A nanobody against Kribbella barstar

A phenylalanine sits on a loop of Kribbella barstar, just ahead of a strand containing two consecutive glycines. That stretch, with neighbouring strands, loops and helices, formed the site for this nanobody. The structures and outcomes described here are model-based predictions, and none was tested at the bench.

Target sequence, possibly one domain of the protein: MSFLNLPPDWSESPLSDTTLAADVVDLCVSAGDRRLGLFKAIFCDQEDRFRGGVDISLRDRHGQLHLTDCRTVLEPLVAALSDHPDLGVLLALGRPGPESWPAVDNQWAELSADICNEAGVRLLAFYVASADHIRRVEAPVNV

Starting nanobody: EVQLVESGGGLVQAGGSLRLSCVASGIIVSLSSIAWYRQPPGNERDWVATILLGIIEYADSVKGRFTVSRDNAKNTLYLQMNSLEPEDTATYYCWDKFDDIWGQGTLVTVSS

Backbone model:
Amino acid sequence: MSFLNLPPDWSESPLSDTTLAADVVDLCVSAGDRRLGLFKAIFCDQEDRFRGGVDISLRDRHGQLHLTDCRTVLEPLVAALSDHPDLGVLLALGRPGPESWPAVDNQWAELSADICNEAGVRLLAFYVASADHIRRVEAPVNV
Amino acid sequence: EVQLVESGGGLVQAGGSLRLSCVASGIIVSLSSIAWYRQPPGNERDWVATILLGIIEYADSVKGRFTVSRDNAKNTLYLQMNSLEPEDTATYYCWDKFDDIWGQGTLVTVSS
Repeated sequence: MSFLNLPPDWSESPLSDTTLAADVVDLCVSAGDRRLGLFKAIFCDQEDRFRGGVDISLRDRHGQLHLTDCRTVLEPLVAALSDHPDLGVLLALGRPGPESWPAVDNQWAELSADICNEAGVRLLAFYVASADHIRRVEAPVNV
Repeated sequence: EVQLVESGGGLVQAGGSLRLSCVASGIIVSLSSIAWYRQPPGNERDWVATILLGIIEYADSVKGRFTVSRDNAKNTLYLQMNSLEPEDTATYYCWDKFDDIWGQGTLVTVSS
């Protein structure tokens, strides 16, 4: 992963800029991460500027994108934000498979939004990084 | 801008102790995956320890002798090194995995 291809001061620009956010996800979720599975969290301040990030490998889950794994990986992330109520999070799912996989992508995005809402954590966006594509998953519709 | 600055290196006799500091700016240490690496003279960088969301992992060669801690108010990561051996002689670096940023390093020399 290398941020050398971004402007030098990219971290001072808001991640609500969807072009910047997609570029950051594309650079920080490698081809290997997408092949093996990775859940990535990018923490941002009240102005949506980058303030940190973590990676959680999904390969220890036998390469499967099971929905219970979404809660398991998110619980430590939202707990870490309990001391930082002014921060939000941008989430990215690096996965194998097709560029659009609604059964996985929508379920992970919806559960992620629910978990963040339960914890009082602002979810800025949810992205999917597949082999050759970065896609922002639209906000879930209430059921 | 993200910066990491290591300090606390020096010369110490075998069996001694040192505490290294890694002061961060532009990121929040408690929300980051940060690692200590070391580079012995003439060798490649070796992983020492990683902290991720309060969970700390150590290389087998330092387990039980080295301890990672942090001071969130100072945005600083520490490496407490006890029972130092000559094989611990190296330049020690902290590394932010997410943005691939390294500090400049701090030299630790352990004399026999």

Numbering runs sequentially along each chain and follows no antibody scheme. Mutated residues always belong to the nanobody, and their contact partners to the target. Each candidate was made from the current lead, initially the starting design, and compared with it.

1. With phenylalanine in place of Leu31 and serine in place of Lys97, the nanobody was predicted to bind less tightly. Leu31, in CDR1, had rested against the target's Phe43, Ala80, Leu81 and His84, while Lys97, in CDR3, only grazed Asp55. The candidate could not be placed reliably. A rigid ring may have fitted that largely hydrophobic patch poorly.

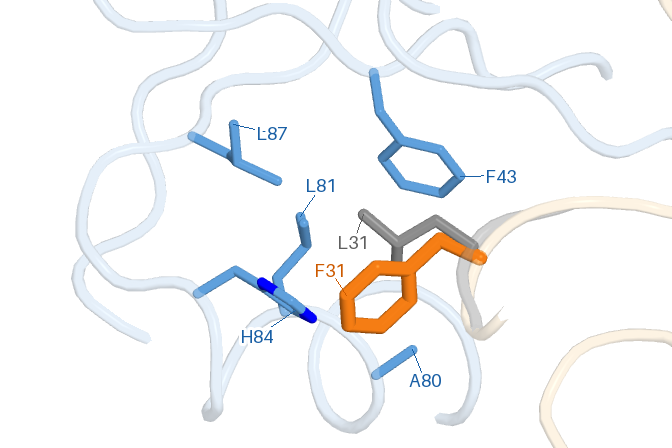
Phenylalanine in place of Leu31, overlaid on the lead's pose near target Phe43, Leu81 and His84, with the old side chain gray, the new one orange and target residues blue. The close-ups each come from a single predicted structure, whose polar contacts are dashed; only those that persist from model to model count as bonds in the text.

2. If glutamine were put in place of Leu31 and aspartate in place of Ser33, modelled binding would probably be compromised. No dependable pose emerged. Glutamine would bring a polar amide to leucine's greasy patch, and aspartate a charge where CDR1 had brushed Gly53 and Val54.

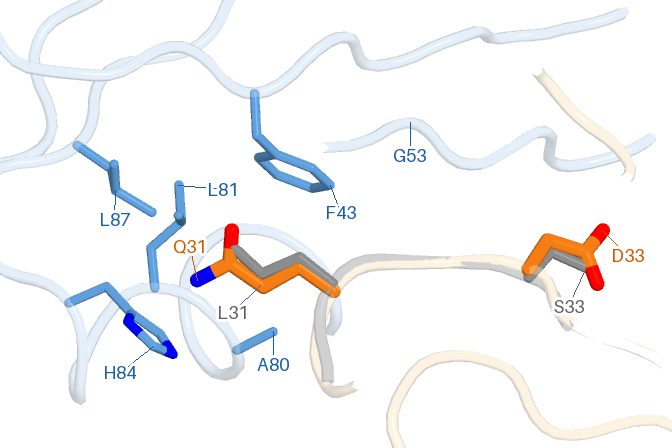
Glutamine in place of Leu31 and aspartate in place of Ser33, overlaid on the lead's pose near target Phe43, Gly53 and His84.

3. Swapping in alanine for Leu31 and tyrosine for Phe98 gave a weaker predicted binder. Phe98, in CDR3, had nestled among Cys28, Lys40, Ile42, Phe50 and Gly53. The new arrangement was uncertain, but alanine probably left space unfilled, and the pocket may have had no room for a hydroxyl.

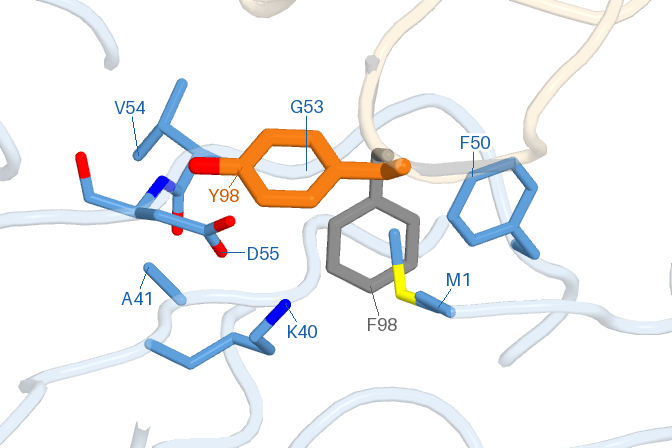
Tyrosine in place of Phe98, overlaid on the lead's pose near target Lys40, Phe50 and Gly53.

4. With asparagine in place of both Ser30 and Ser33, tightness of binding was expected to fall. Ser30, in CDR1, had hydrogen-bonded to His84, whereas Ser33 made only glancing contact. The complex was too uncertain to interpret, though a longer side chain may have spoiled the geometry of that bond.

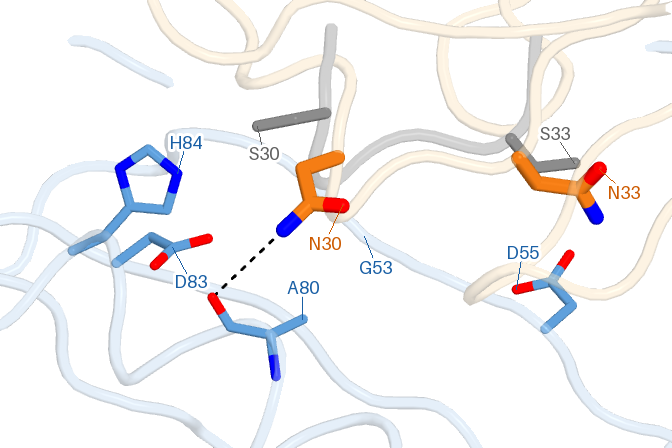
Asparagine in place of Ser30 and Ser33, with target Gly53, Asp55 and His84.

5. Glutamate in place of Gly26, together with valine in place of Lys97, was predicted to compromise binding. Gly26, in CDR1, had skimmed Phe50 and Arg51, and Lys97 had skimmed Asp55. Such slight contacts did not explain the loss, and no trustworthy pose was found.

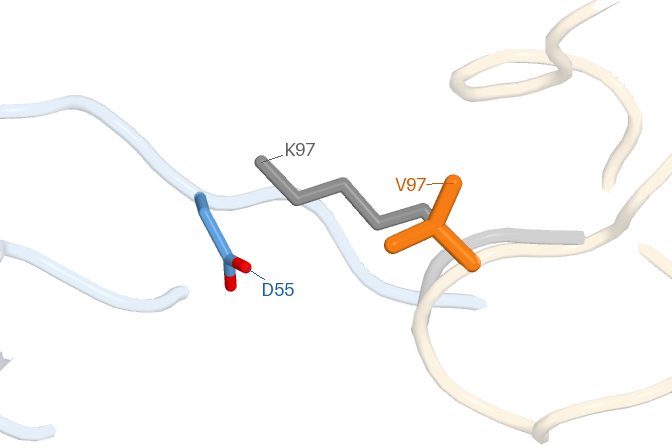
Valine in place of Lys97, overlaid on the lead's pose near target Asp55.

6. Swapping in threonine for both Gly54 and Asp99 produced a far stronger predicted binder. In CDR3, Thr99 packed against Phe50, which aspartate had hardly reached. CDR2 position 54 had no persistent contact before or after. The nanobody also gained a main-chain hydrogen bond from Leu31 to Gly53 and a salt bridge from Lys97 to Asp55. Neutral threonine plausibly suited the aromatic neighbour better than a carboxylate, although the mutations were not separated. Both went forward in the new lead.

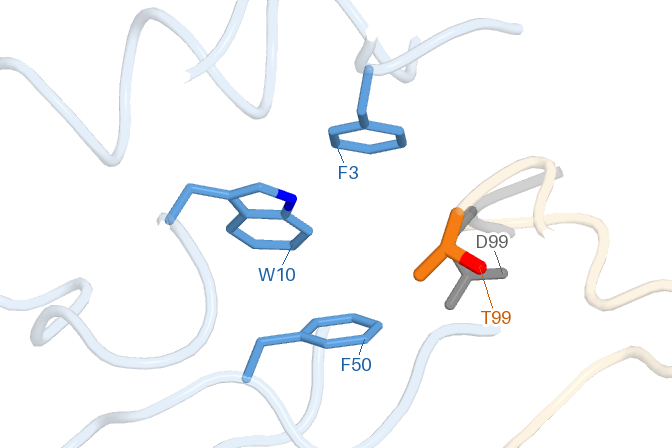
Threonine in place of Asp99, with target Phe3, Trp10 and Phe50.

7. With histidine in place of Phe98 and aspartate in place of Thr99, the nanobody was predicted to bind far less tightly. In the current lead, Phe98 also reached Phe3 and Val24, and Thr99 leaned on Phe50. The candidate found no convincing pose, perhaps because both mutations made a hydrophobic contact more polar.

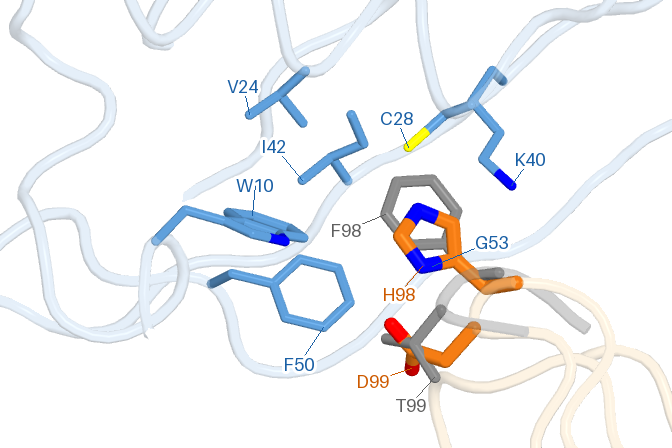
Histidine in place of Phe98 and aspartate in place of Thr99, with target Cys28, Ile42 and Phe50.

8. If tyrosine stood in place of Leu31 and leucine in place of Phe98, computed binding would probably be severely compromised. Neither the Phe43 patch nor the pocket beside Phe50 kept a well-defined partner. Both replacements could still make hydrophobic contacts, which suggested that shape mattered too.

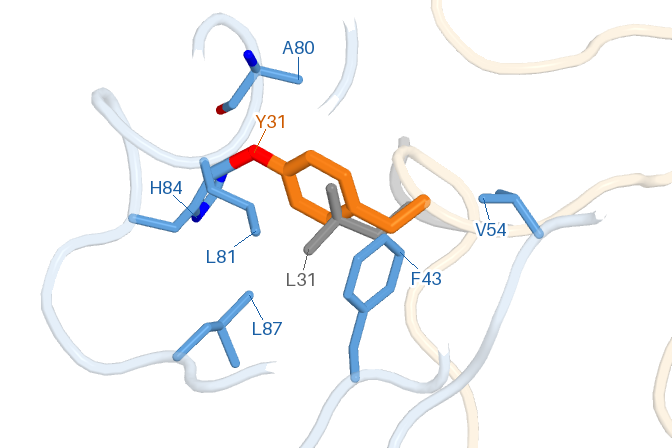
Tyrosine in place of Leu31, with target Phe43, Leu81 and His84.

9. Swapping in aspartate for both Thr54 and Thr99 left a much weaker predicted binder, with no reliable pose. Thr54 had no lasting contact to lose, but Thr99 had packed on Phe50. This again suggested that a carboxylate was unwelcome there, without excluding an effect at position 54.

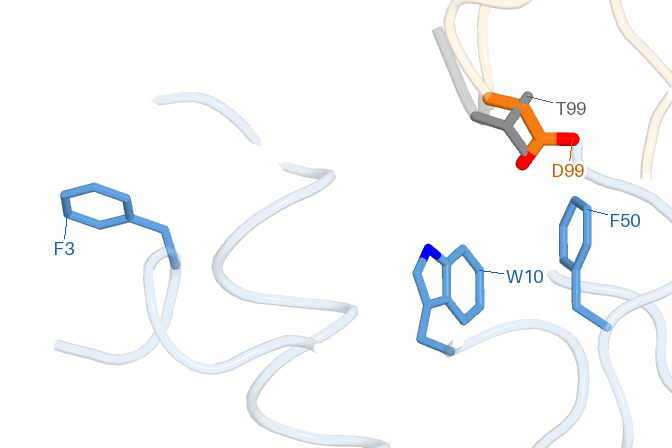
Aspartate in place of Thr99, with target Phe3, Trp10 and Phe50.

10. With aspartate in place of Gly26 and arginine in place of Ser33, the nanobody was expected to bind more tightly. Where glycine had offered little, Asp26 formed a salt bridge with Arg51 and a hydrogen bond to Ser11. Arg33 made no consistent contact, and the main-chain bonds from nanobody positions 31 and 33 to Gly53 disappeared, as did Ile27's packing on Phe50. Phe98 picked up Val54, and Thr99 picked up Phe3. The charge pairing was a plausible contributor, though glutamate here had not helped in candidate 5, perhaps because of its length or its companion mutation. This became the current lead.

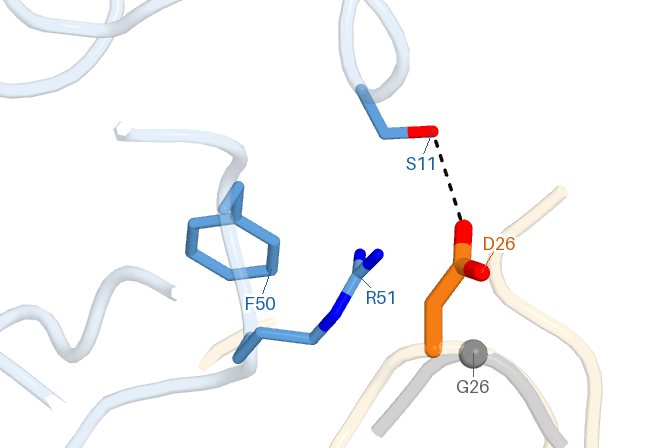
Aspartate in place of Gly26, with target Ser11, Phe50 and Arg51.

11. Isoleucine in place of Ser30, with tryptophan in place of Phe98, was predicted to compromise binding badly. The model could not settle on a pose. Isoleucine had no hydroxyl to offer His84, and the indole may have been too large for phenylalanine's pocket.

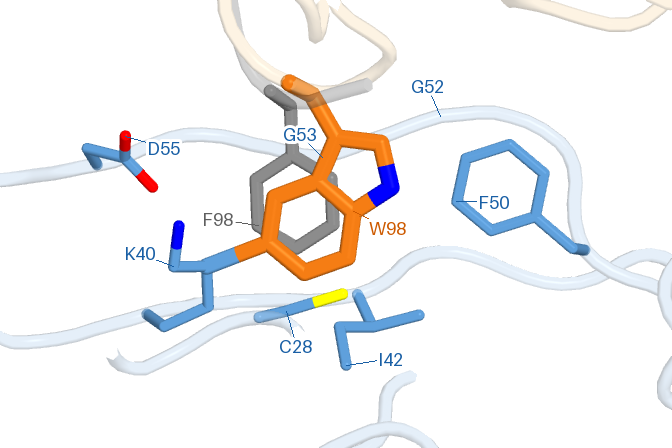
Tryptophan in place of Phe98, with target Cys28, Lys40, Ile42 and Phe50.

12. Swapping in valine for Leu31 and asparagine for Phe98 gave a weaker predicted binder. Val31 kept Phe43 and His84 and gained a main-chain bond to Gly53, but no longer reached Ala80 or Leu81. Asn98 hydrogen-bonded to Lys40 and the Gly53 backbone, giving up most of the ring's packing. The nanobody's Arg33 gained a salt bridge to Asp55, while Asp26 lost its bridge to Arg51. The new polar bonds apparently did not repay those losses.

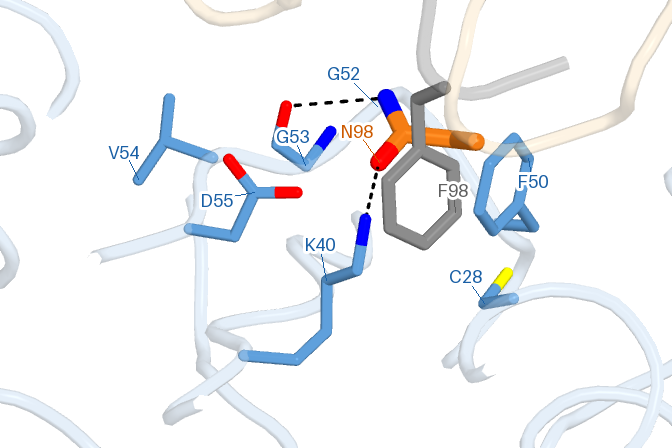
Asparagine in place of Phe98, with target Lys40, Phe50 and Gly53.

13. With methionine in place of Ile28 and tyrosine in place of Leu31, predicted binding was far looser. Ile28, in CDR1, had packed on Arg51 and shared a main-chain hydrogen bond with it. No secure pose remained. Losing the β-branch may have unsettled that backbone, or the ring may have crowded the Phe43 patch.

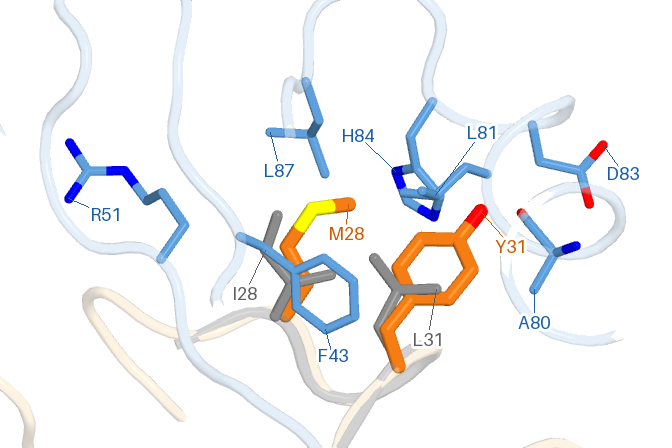
Methionine in place of Ile28 and tyrosine in place of Leu31, overlaid on the lead's pose near target Phe43, Arg51 and His84.

14. If valine were put in place of Ile27 and threonine in place of Ser32, both in CDR1, modelled binding would probably suffer. Val27 packed on Phe50, whereas isoleucine had lain against Arg51 and Gly52. Thr32 turned a glancing contact with Gly53 into a hydrogen bond to its backbone, and Leu31 regained its own. However, Phe98 lost Val54 and Thr99 lost Phe3, so extra hydrogen bonds again seemed a poor exchange for packing.

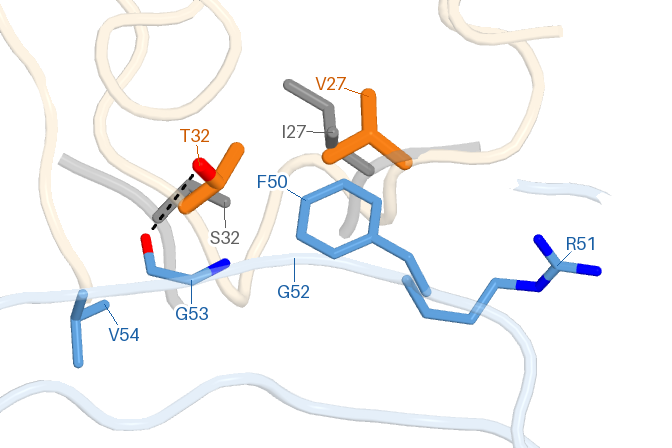
Valine in place of Ile27 and threonine in place of Ser32, with target Phe50, Arg51 and Gly53.

15. Swapping in proline for Arg33 and lysine for Ile55 yielded a stronger predicted binder. Arg33 had made no regular contact, and proline only brushed Gly53. Position 55, in CDR2, lacked a stable partner either way. The nanobody's framework residue Val2 gained packing on Trp10, while Lys97 lost its salt bridge to Asp55. Proline may have stiffened the end of CDR1, but the contacts gave no clear explanation. Both mutations were carried forward.

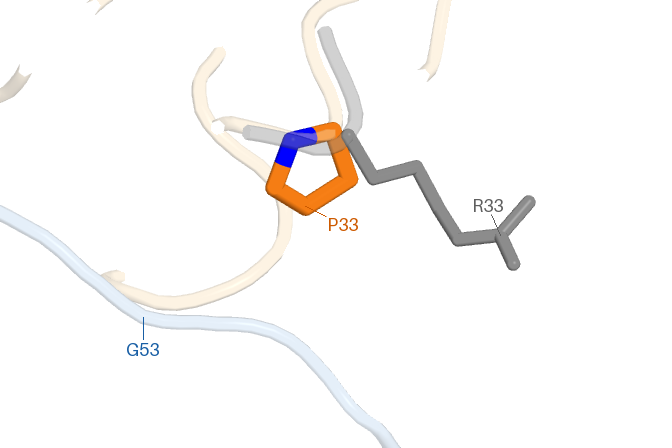
Proline in place of Arg33, with target Gly53.

16. With glutamate in place of Ile27 and lysine in place of Ser30, the nanobody was expected to bind much less tightly. Ile27 had covered Phe50, Arg51 and Gly52, and Ser30 had bonded to His84. The pose became indeterminate, and long charged side chains were probably poor substitutes for either interaction.

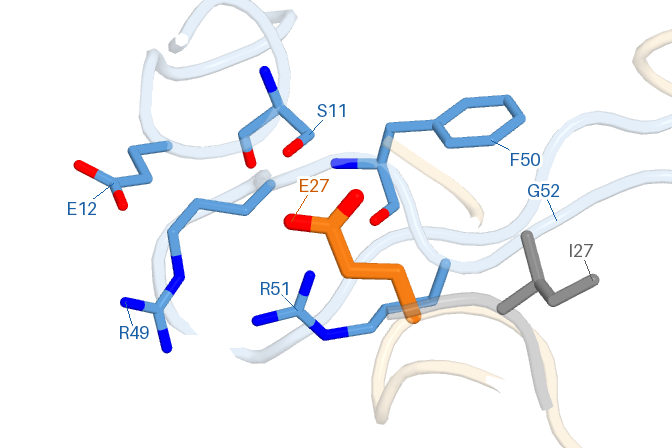
Glutamate in place of Ile27, overlaid on the lead's pose near target Phe50, Arg51 and Gly52.

17. Leucine in place of Ile28, with glycine in place of Leu31, was predicted to compromise binding severely. Ile28 had packed on Arg51 and Leu87, and Leu31 by now on just Phe43 and His84. The candidate had no credible pose. Glycine removed that second contact's side chain entirely, and leucine, like methionine, lacked isoleucine's β-branch.

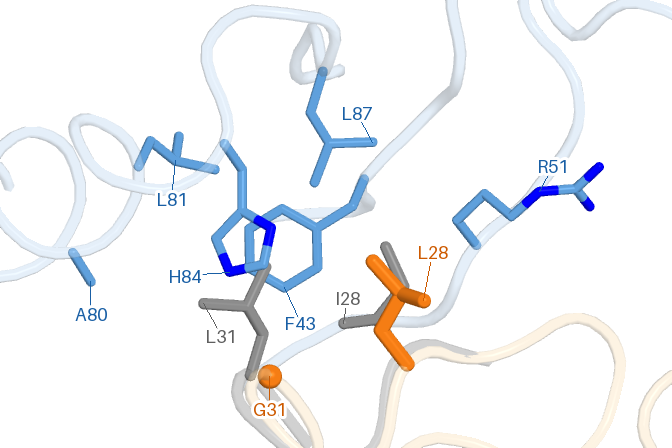
Leucine in place of Ile28 and glycine in place of Leu31, overlaid on the lead's pose near target Phe43, Arg51 and Leu87.

Candidate 15 was the best overall, carrying Asp26, Pro33, Thr54, Lys55 and Thr99. It had a confidently modelled interface and was predicted to bind far better than the starting design.

Final nanobody: EVQLVESGGGLVQAGGSLRLSCVASDIIVSLSPIAWYRQPPGNERDWVATILLTKIEYADSVKGRFTVSRDNAKNTLYLQMNSLEPEDTATYYCWDKFTDIWGQGTLVTVSS

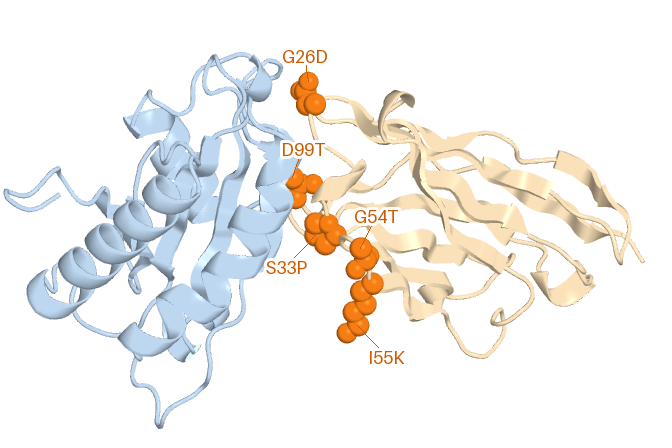
The final complex, with the target pale blue, the nanobody pale orange and side chains that differ from the start as orange spheres.

The predictions favored two hydrophobic anchors on the nanobody: phenylalanine at 98, among the target's Cys28, Lys40, Ile42 and Phe50, and leucine at 31, against Phe43 and His84. Around them, they favored isoleucines at 27 and 28 along the target's Arg51 strand, a small hydroxyl at 30 for His84, a short acid at 26 for Arg51 and Ser11, and neutral threonine at 99 against Phe3 and Phe50. Nanobody positions 33, 54 and 55 changed in improved candidates while making little direct contact.

The predictions argued against resizing either anchor or making it polar, placing a charge at 27 or 99, enlarging 30, and trading packing for hydrogen bonds. Because every mutation came with a partner, these preferences remain inferences, best supported at positions 31 and 98, where varied replacements consistently accompanied weaker predicted binding.